# Designing an antibody against SHC-transforming protein 1-like

Target, vertebrate SHC-transforming protein 1-like: MRPFEDALKQQGVSPPLPDRGGGSPTPPGSSSPPPPPATASSSMEEALRRERWYHGKMSRHDAEQLLQEDGDFLVRESMTSRGQYVLTGLQQQHGKHLLLVDPHGVVRTKDRRFDSVSHLIGYHRDNQLPIISAGSELSLKQPVERQT

Starting antibody Fv, numbered sequentially along each chain: VH: EVQLQESGPSLVKPSQTLSLTCSVTGDSVTSGSWSWIRKFPGNKLEYMGYIDKIGSTYYHPSLKSRISITRDTSKNQYYLQLNSVTTEDTATYYCASRKNSVWGAGTTVTVSS VL: DIVLTQSPATLSVTPGDSVSLSCRASQSVYFALHWYQQKSHESPRLLIKYANERLSGIPSRFSGSGSGTDFTLSINSVETEDFGMYFCQQRETRNITFGGGTKLEIK

In silico complex, binder last:
């Protein structure tokens, strides 16, 4: 079993019981997971506001309008989901949007955890590594700076 | 194939406004981002600014109080306006795509009384 | 502003020589460093984008390398058509800047 892939694909529904009891509903999960720490989200937002490629809250459509060629990228916060940070870039002239924070509040790619969104972006830029996700491969060649 | 051509005066008096036109062919002026760059005597290049696909502009901070970049979609042109010129604005002016893969031929402007 | 320092200011060579042109940035520009050639009475021509990506139609004797703050344009076996000015440019930041240039001239 691959818990990482399960966590990334779908977590909108409670996990089913183990195989032996998988056919019957479990009692309701009366203990909700604790909310993610507010301090980590707040600190990440403060660090991101210092980054030239961070645009704050921005729609998918507006973000795509800022991209000219493959390798252009920016990071934004989802207009509808606080603390959800989205990498927006082009692949073969198509806009791609990658969530950078998993359902457990961890900044990561499929293969690796990062301390922050800034760390994730810097790591990939320093090493000329694309960010690969299902059906997407984004090169981080040219930051699109927020308007002043 | 995208092509760019500058036009405008070759001589401007100090304190006047320098106005240049870039004619774009082979692409729509709204389909790309477009820049102005100048080269001073002595081979120093300066990126002056650009206008993006949605019409937003960026200007070099040293020029911000005097520069304007605009476009006209019906003529497929974009423009440079530089106010209050001095002899230090004497240069060859180029229009170019924002990523500078396509350049115009350049136009030399002398600022002299 | 990110200052780009090109060296040497002038290279005098014989056709057939191989040369390296240096560009140093005052702070990291990652790979957002581009190289241009400008011959007399011509507009600049983009040779190399993103430190090492040669544009279509640029001869294979041109190559770029480096990242961060230190970049090199190499010309393997200079040809007579290669003489002219060479500029580096950074586009990492919105305030785009050029180096002062290296003149490649015949000895």
């Amino acid at each position: 079993m691959r818990p990482f892939e399960d966590a990334l694909k779908q977590q909108g529904v409670s996990p089913p019981l183990p195989d032996r009891g998988g056919g019957s509903p479990t009692p309701p999960g009366s203990s909700s997971p604790p909310p993610p720490p507010a301090t980590a989200s707040s600190s990440m937002e403060e660090a991101l506001r210092r980054e030239r490629w961070y645009h704050g809250k921005m729609s998918r459509h507006d973000a795509e309008q800022l991209l000219q060629e493959d390798g252009d990228f920016l990071v934004r916060e989802s207009m509808t989901s606080r603390g959800q940070y989205v990498l927006t870039g082009l692949q073969q002239q198509h806009g791609k949007h990658l969530l950078l924070v998993d359902p457990h509040g961890v900044v990561r790619t499929k293969d690796r955890r990062f301390d922050s969104v800034s760390h994730l972006i810097g790591y990939h830029r320093d090493n000329q590594l694309p960010i690969i996700s299902a059906g997407s491969e984004l090169s981080l060649k040219q930051p699109v700076e927020r308007q002043t | 194939e995208v092509q760019l051509q500058e036009s405008g005066p070759s001589l401007v008096k100090p304190s006047q406004t320098l106005s240049l036109t870039c004619s774009v062919t082979g692409d729509s002026v709204t389909s790309g981002s477009w820049s102005w760059i100048r080269k001073f005597p002595g081979n120093k290049l300066e990126y002056m600014g650009y206008i993006d696909k949605i019409g937003s502009t960026y200007y070099h901070p040293s020029l911000k109080s005097r520069i304007s970049i605009t476009r006209d979609t019906s003529k497929n042109q974009y423009y440079l306006q530089l106010n209050s010129v001095t002899t230090e604005d004497t240069a060859t002016y180029y229009c170019a795509s924002r990523k500078n893969s396509v350049w115009g031929a350049g136009t030399t402007v002398t600022v002299s009384s | 502003d990110i200052v780009l320092t090109q060296s040497p200011a002038t290279l005098s060579v014989t056709p057939g020589d191989s040369v390296s042109l240096s560009c140093r940035a005052s702070q990291s520009v990652y790979f957002a460093l581009h190289w241009y050639q400008q011959k007399s009475h011509e507009s600049p021509r983009l040779l190399i984008k993103y430190a090492n990506e040669r544009l279509s139609g640029i001869p294979s004797r041109f190559s770029g390398s480096g990242s961060g703050t230190d970049f090199t344009l190499s010309i393997n076996s200079v040809e007579t058509e290669d003489f002219g000015m060479y500029f580096c440019q950074q586009r990492e930041t919105r305030n785009i800047t050029f180096g002062g240039g290296t003149k490649l001239e015949i000895k």

All structures and binding outcomes here are computer predictions, not measurements.

## Around target Glu69 and the Arg125 helix

The first trial was heavy R98T + heavy K99Y + light Y50L. Per the model, binding moved sharply downward from the parent sequence, initially the starting design. Heavy Arg98 had hydrogen-bonded to target Gln68, heavy Lys99 had formed salt bridges with target Glu69 and Asp72, and light Tyr50 had hydrogen-bonded to Glu69. The variant had no reliable pose, perhaps because this acidic loop had lost its positive partners.

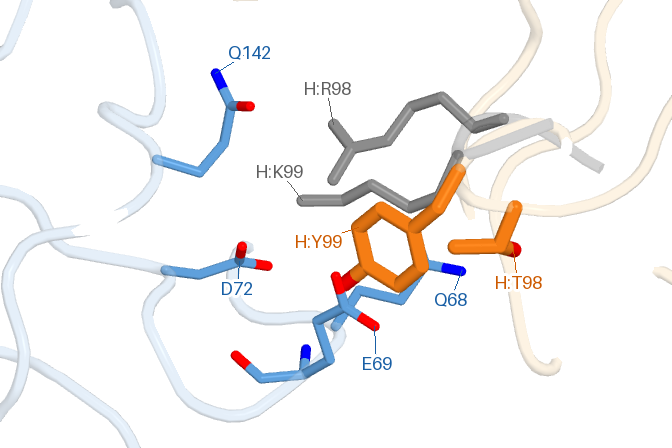
Heavy K99Y + R98T, overlaid on the parent pose near target Gln68, Glu69 and Asp72, with old side chains gray, new ones orange and target residues blue. Only one of the repeated predictions is pictured each time, with dashes for its possible hydrogen bonds; the text follows the consensus of the predictions, so the two can differ.

In the presence of heavy I54S + light Y30G + light I96G, predicted binding appeared greatly diminished. Light Tyr30 had rested against Arg125 and Asp126 in a target helix, heavy Ile54 had grazed target Gln65, and light Ile96 had no lasting contact. No convincing complex formed. Glycine removes packing surface and loosens loops, and either effect could have contributed.

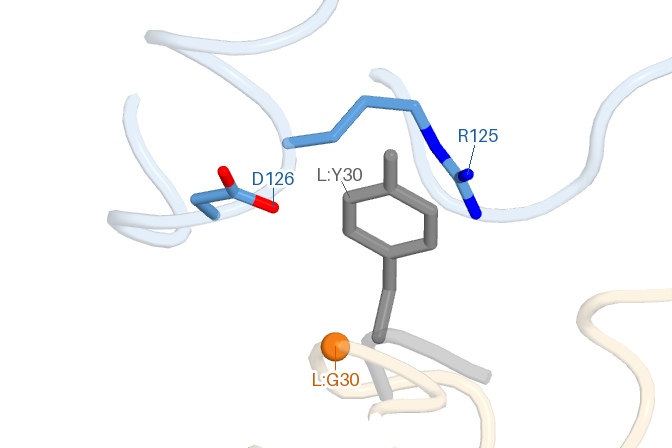
Light Y30G beside target Arg125 and Asp126.

Next came heavy K99R + light Y30R + light R94K. Predicted verdict: a large loss. Light Arg94 had made a salt bridge with target Glu145 and hydrogen bonds to the nearby backbone. The model could not place the variant confidently. Swapping lysine and arginine preserves charge but alters reach and hydrogen-bond geometry, while light Arg30 may have been repelled by target Arg125.

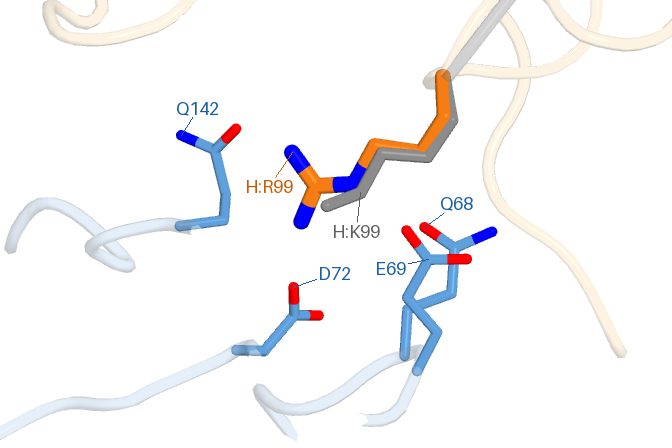
Heavy K99R, overlaid on the parent pose near target Glu69 and Asp72.

## Around target Gln68 and Lys141

Heavy S33L + heavy I54T + light Y50W yielded a binder predicted to grip the target far less firmly than the parent sequence. Heavy Ser33 and Ile54 had only brushed target Gln68 and Gln65, whereas light Tyr50 had lain against target Lys141 and Gln142. Tryptophan is bulkier and lacks the hydroxyl that could reach target Glu69, but without a dependable pose the cause stayed uncertain.

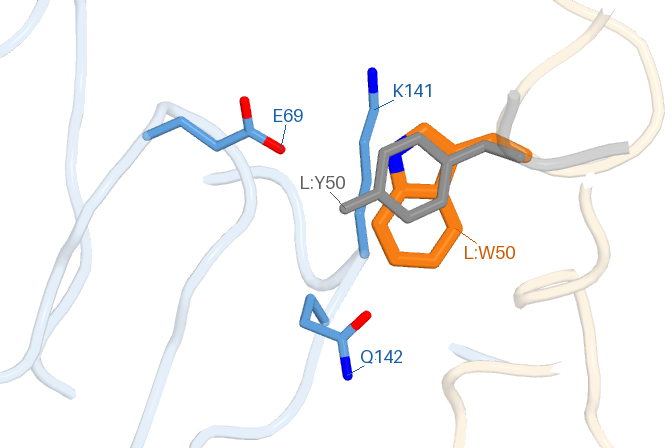
Light Y50W, overlaid on the parent pose near target Glu69, Lys141 and Gln142.

The computed verdict on heavy S33D + heavy K53S + light T93D was much worse binding. Heavy Asp33 packed against target Gln68, and heavy Ser53 hydrogen-bonded to the target backbone at Gln65, where Lys53 had reached Leu67. Light Asp93, replacing a peripheral threonine, put negative charge beside target Glu145, and light Glu92 lost its packing against target Arg52. Repulsion plausibly helped outweigh the new contacts.

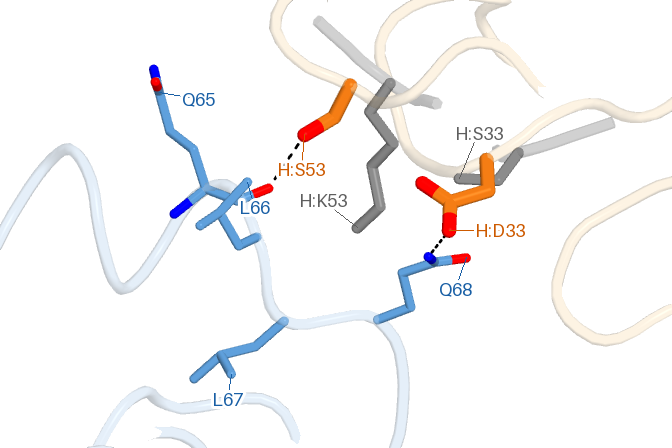
Heavy K53S + S33D beside target Gln65, Leu67 and Gln68.

## Around target Arg52 and Gln128

After heavy K53A + light R91D + light E92Y, modelled binding fell steeply. Light Glu92 had formed salt bridges with target Arg52 and Arg125, which neutral tyrosine cannot do. Light Arg91 had bonded through its backbone to target Gln142, and heavy Lys53 had reached the backbone of target Leu67. No trustworthy pose emerged, possibly because charge pairing across CDR-L3 was upset.

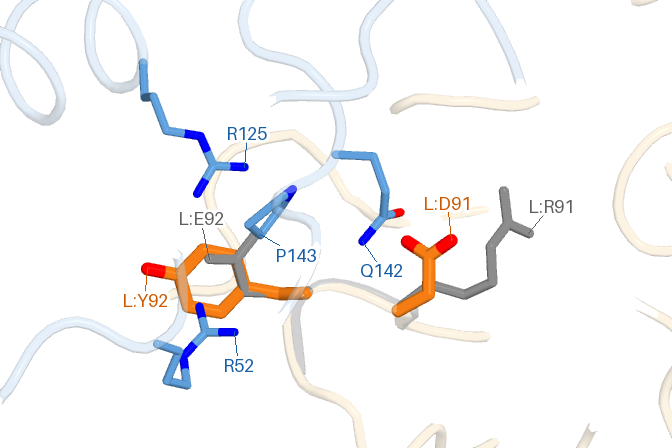
Light E92Y + R91D, overlaid on the parent pose near target Arg52, Arg125 and Gln142.

With heavy S33A + light F31Y + light Y50F, predicted binding appeared much weaker, and the pose was unresolved. Each mutation added or removed just a hydroxyl. Heavy Ser33 had skimmed target Gln68, light Phe31 had leaned on target Gln128, and light Tyr50 had hydrogen-bonded to target Glu69. Losing that bond was a plausible cost, though it was not tested alone.

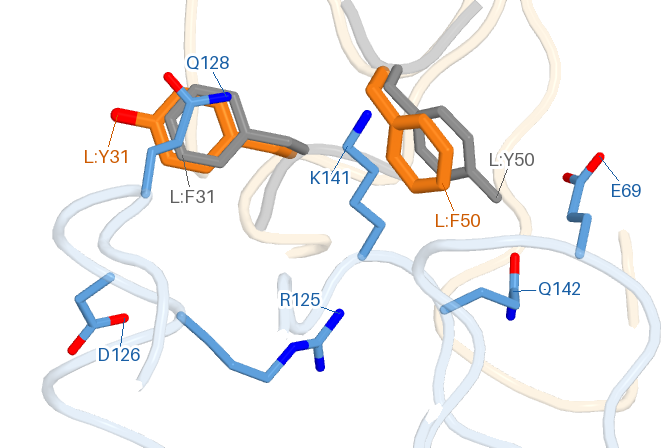
Light Y50F + F31Y, overlaid on the parent pose near target Glu69, Gln128 and Lys141.

Next came heavy W34R + heavy D52I + light F31R. Predicted verdict: a large gain. Light Arg31 kept phenylalanine's packing against target Gln128 and added a hydrogen bond, as its long stem and polar tip allow. Heavy Ile52 packed against target Gln68, where aspartate had made no lasting contact, and removing that negative charge may also have suited the acidic loop. Heavy position 34 made no steady contact before or after.

Meanwhile, heavy Lys53 lost its bond to target Leu67, and light Tyr30 its packing against target Asp126. Credit could not be divided among the mutations, and all three entered the new parent sequence.

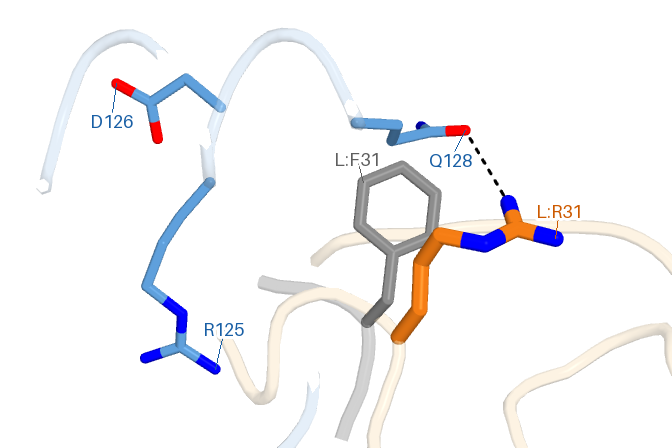
Light F31R beside target Arg125, Asp126 and Gln128.

## Along the target's Gln65 to Glu69 stretch

Heavy S33A + heavy S101G + light I96H yielded a binder predicted to grip more firmly than the updated parent sequence. Where serine had only grazed target Gln68, heavy Ala33 packed against it and made a backbone hydrogen bond. Heavy Lys53 regained the backbone of target Leu67 and light Arg91 gained a salt bridge with target Glu69, although light Arg94 lost a bond to the backbone of target Glu145.

Heavy position 101 and light position 96 had no steady contact before or after, so any effect was probably indirect. All three mutations were carried forward. Heavy S33A had also appeared in a losing trial, a reminder that a combined result does not judge each mutation.

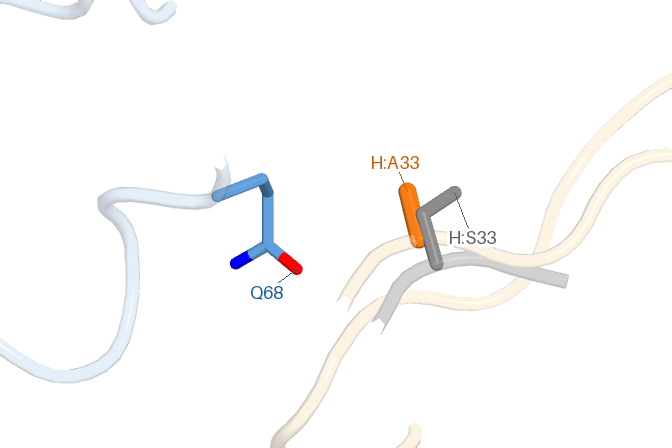
Heavy S33A beside target Gln68.

The computed verdict on light Y30N + light A32N + light R91N was far worse binding than the new parent sequence. Light Tyr30 had covered target Arg125, light Ala32 had brushed target Lys141, and light Arg91 had paired with target Glu69. No credible pose remained. Asparagine supplies neither an aromatic face nor a charge, which may explain the loss.

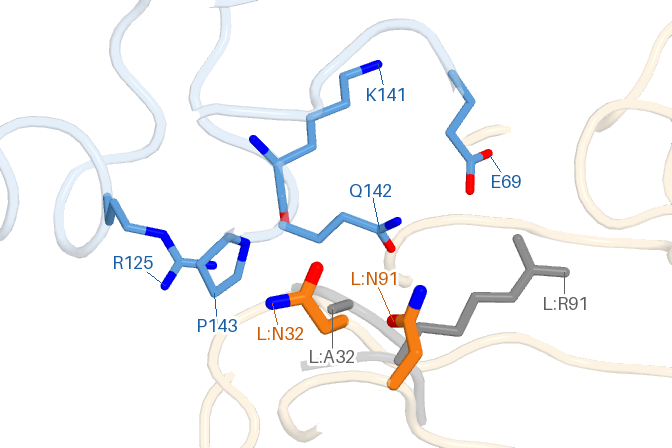
Light R91N + A32N, overlaid on the parent pose near target Glu69 and Lys141.

Per the model, heavy R98N + heavy K99P + light R91K sent binding sharply downward. All three original residues had converged on target Glu69, the heavy pair by packing and light Arg91 by a salt bridge. None of the replacements held a steady contact, the pose shifted, and heavy Ala33 lost its bond to target Gln68. Less positive charge and a proline-constrained CDR-H3 were both possible causes.

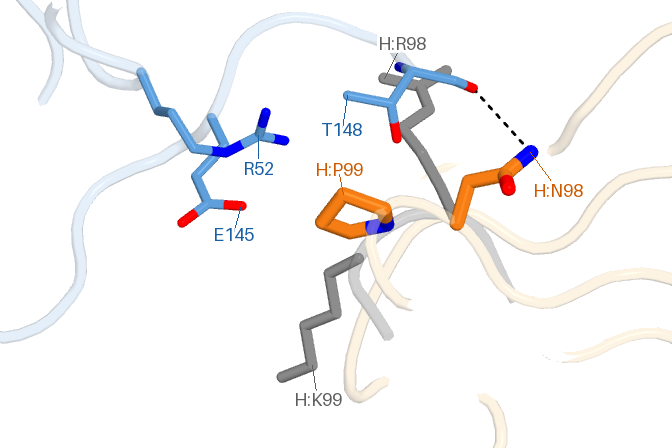
Heavy R98N + K99P, with the old binder overlaid on the new pose near target Arg52, Glu145 and Thr148.

In the presence of heavy I54F + heavy R98S + light R91S, modelled binding appeared greatly reduced, with no settled pose. Heavy Ile54 now packed against target Gln65 in the parent sequence, and phenylalanine may have fitted that helix poorly. The serines also replaced arginines that had contacted target Glu69, probably weakening its charge pairing.

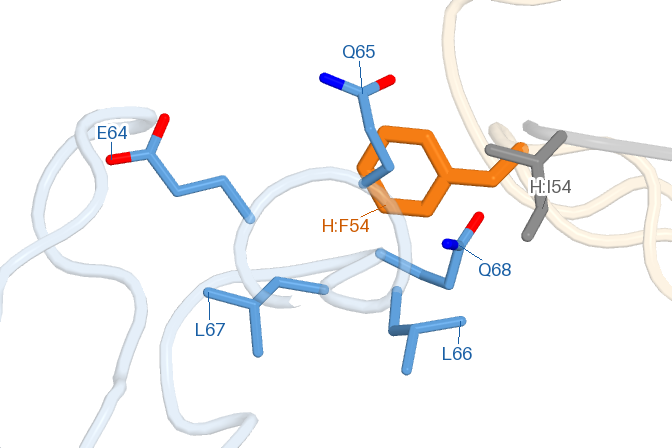
Heavy I54F, overlaid on the parent pose near target Glu64, Gln65 and Gln68.

## Light CDR3 and the target's C-terminal loop

Next came heavy K53S + light Y50F + light R94D. Predicted verdict: a large loss. Heavy Lys53 had engaged target Leu67 and Gln68, light Tyr50 had rested on target Lys141, and light Arg94 had paired with target Glu145 and hydrogen-bonded to Gln147. The variant could not be placed reliably. Aspartate facing Glu145 would be expected to turn attraction into repulsion.

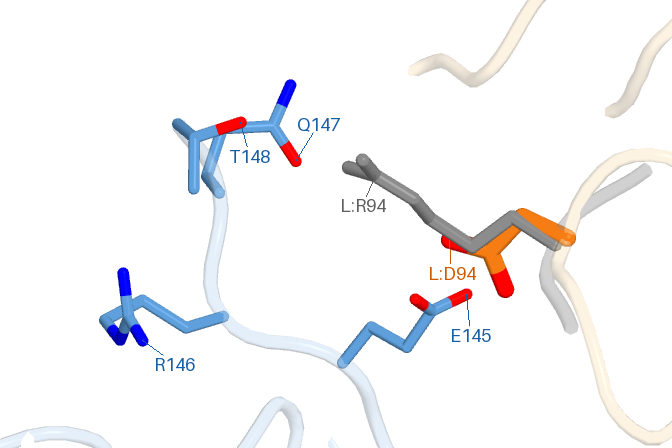
Light R94D, overlaid on the parent pose near target Glu145 and Gln147.

Heavy I54H + light R31K + light R94F yielded a binder expected to grip far less firmly, again without a dependable pose. Phenylalanine could not reproduce light Arg94's polar bonds to target Glu145 and Gln147. Histidine and lysine may also have altered the packing of heavy Ile54 on target Gln65 and light Arg31 on target Gln128.

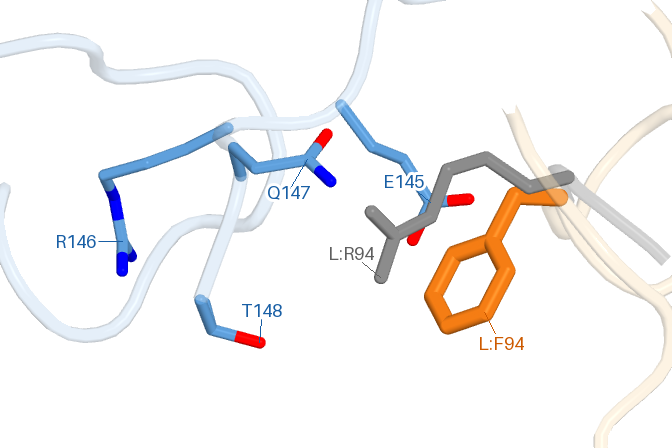
Light R94F, overlaid on the parent pose near target Glu145 and Gln147.

The computed verdict on heavy A33N + heavy K99S + light R91H was much worse binding. The pose shifted. Heavy Asn33 grazed target Asp111 instead of holding Gln68, heavy Ser99 had no steady partner, and light His91 contacted target Arg112 rather than Glu69. Heavy Lys53 also lost target Leu67. The new contacts apparently could not compensate for leaving the original loop.

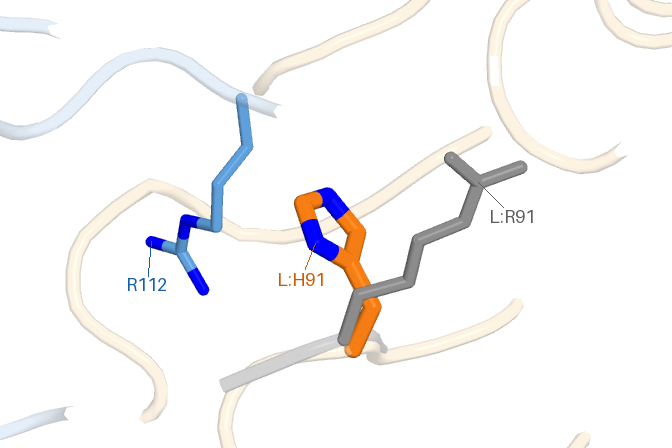
Light R91H, with the old binder overlaid on the new pose near target Arg112.

## What the predictions favor

The best design carried heavy S33A + W34R + D52I + S101G and light F31R + I96H. It had a confidently modelled interface and was predicted to bind far better than the start.

Final sequence: VH: EVQLQESGPSLVKPSQTLSLTCSVTGDSVTSGARSWIRKFPGNKLEYMGYIIKIGSTYYHPSLKSRISITRDTSKNQYYLQLNSVTTEDTATYYCASRKNGVWGAGTTVTVSS VL: DIVLTQSPATLSVTPGDSVSLSCRASQSVYRALHWYQQKSHESPRLLIKYANERLSGIPSRFSGSGSGTDFTLSINSVETEDFGMYFCQQRETRNHTFGGGTKLEIK

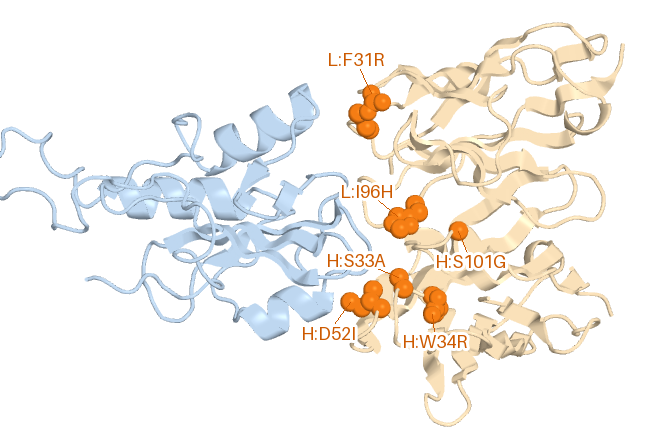
The final complex, with the target pale blue, the binder pale orange and side chains differing from the start as orange spheres.

The predictions favored close packing around target Gln68, supplied by small heavy Ala33, hydrophobic heavy Ile52 and long heavy Lys53, with heavy Ile54 against target Gln65. They favored positive side chains at the target's acids: heavy Arg98, heavy Lys99 and light Arg91 around Glu69, and light Arg94 at Glu145.

The target's basic residues were matched by acids and aromatic rings. Light Glu92 paired with Arg52 and Arg125, light Glu53 paired with Lys141, and light Tyr30 and Tyr50 packed against Arg125 and Lys141, respectively. Light Arg31 offered a long polar side chain to target Gln128.

The predictions argued against placing acids near target Glu145, stripping positive charge from around target Glu69, or replacing light Glu92 or either tyrosine. Even conservative swaps appeared in large predicted losses. Because mutations always came in groups, these preferences remain inferences about each position.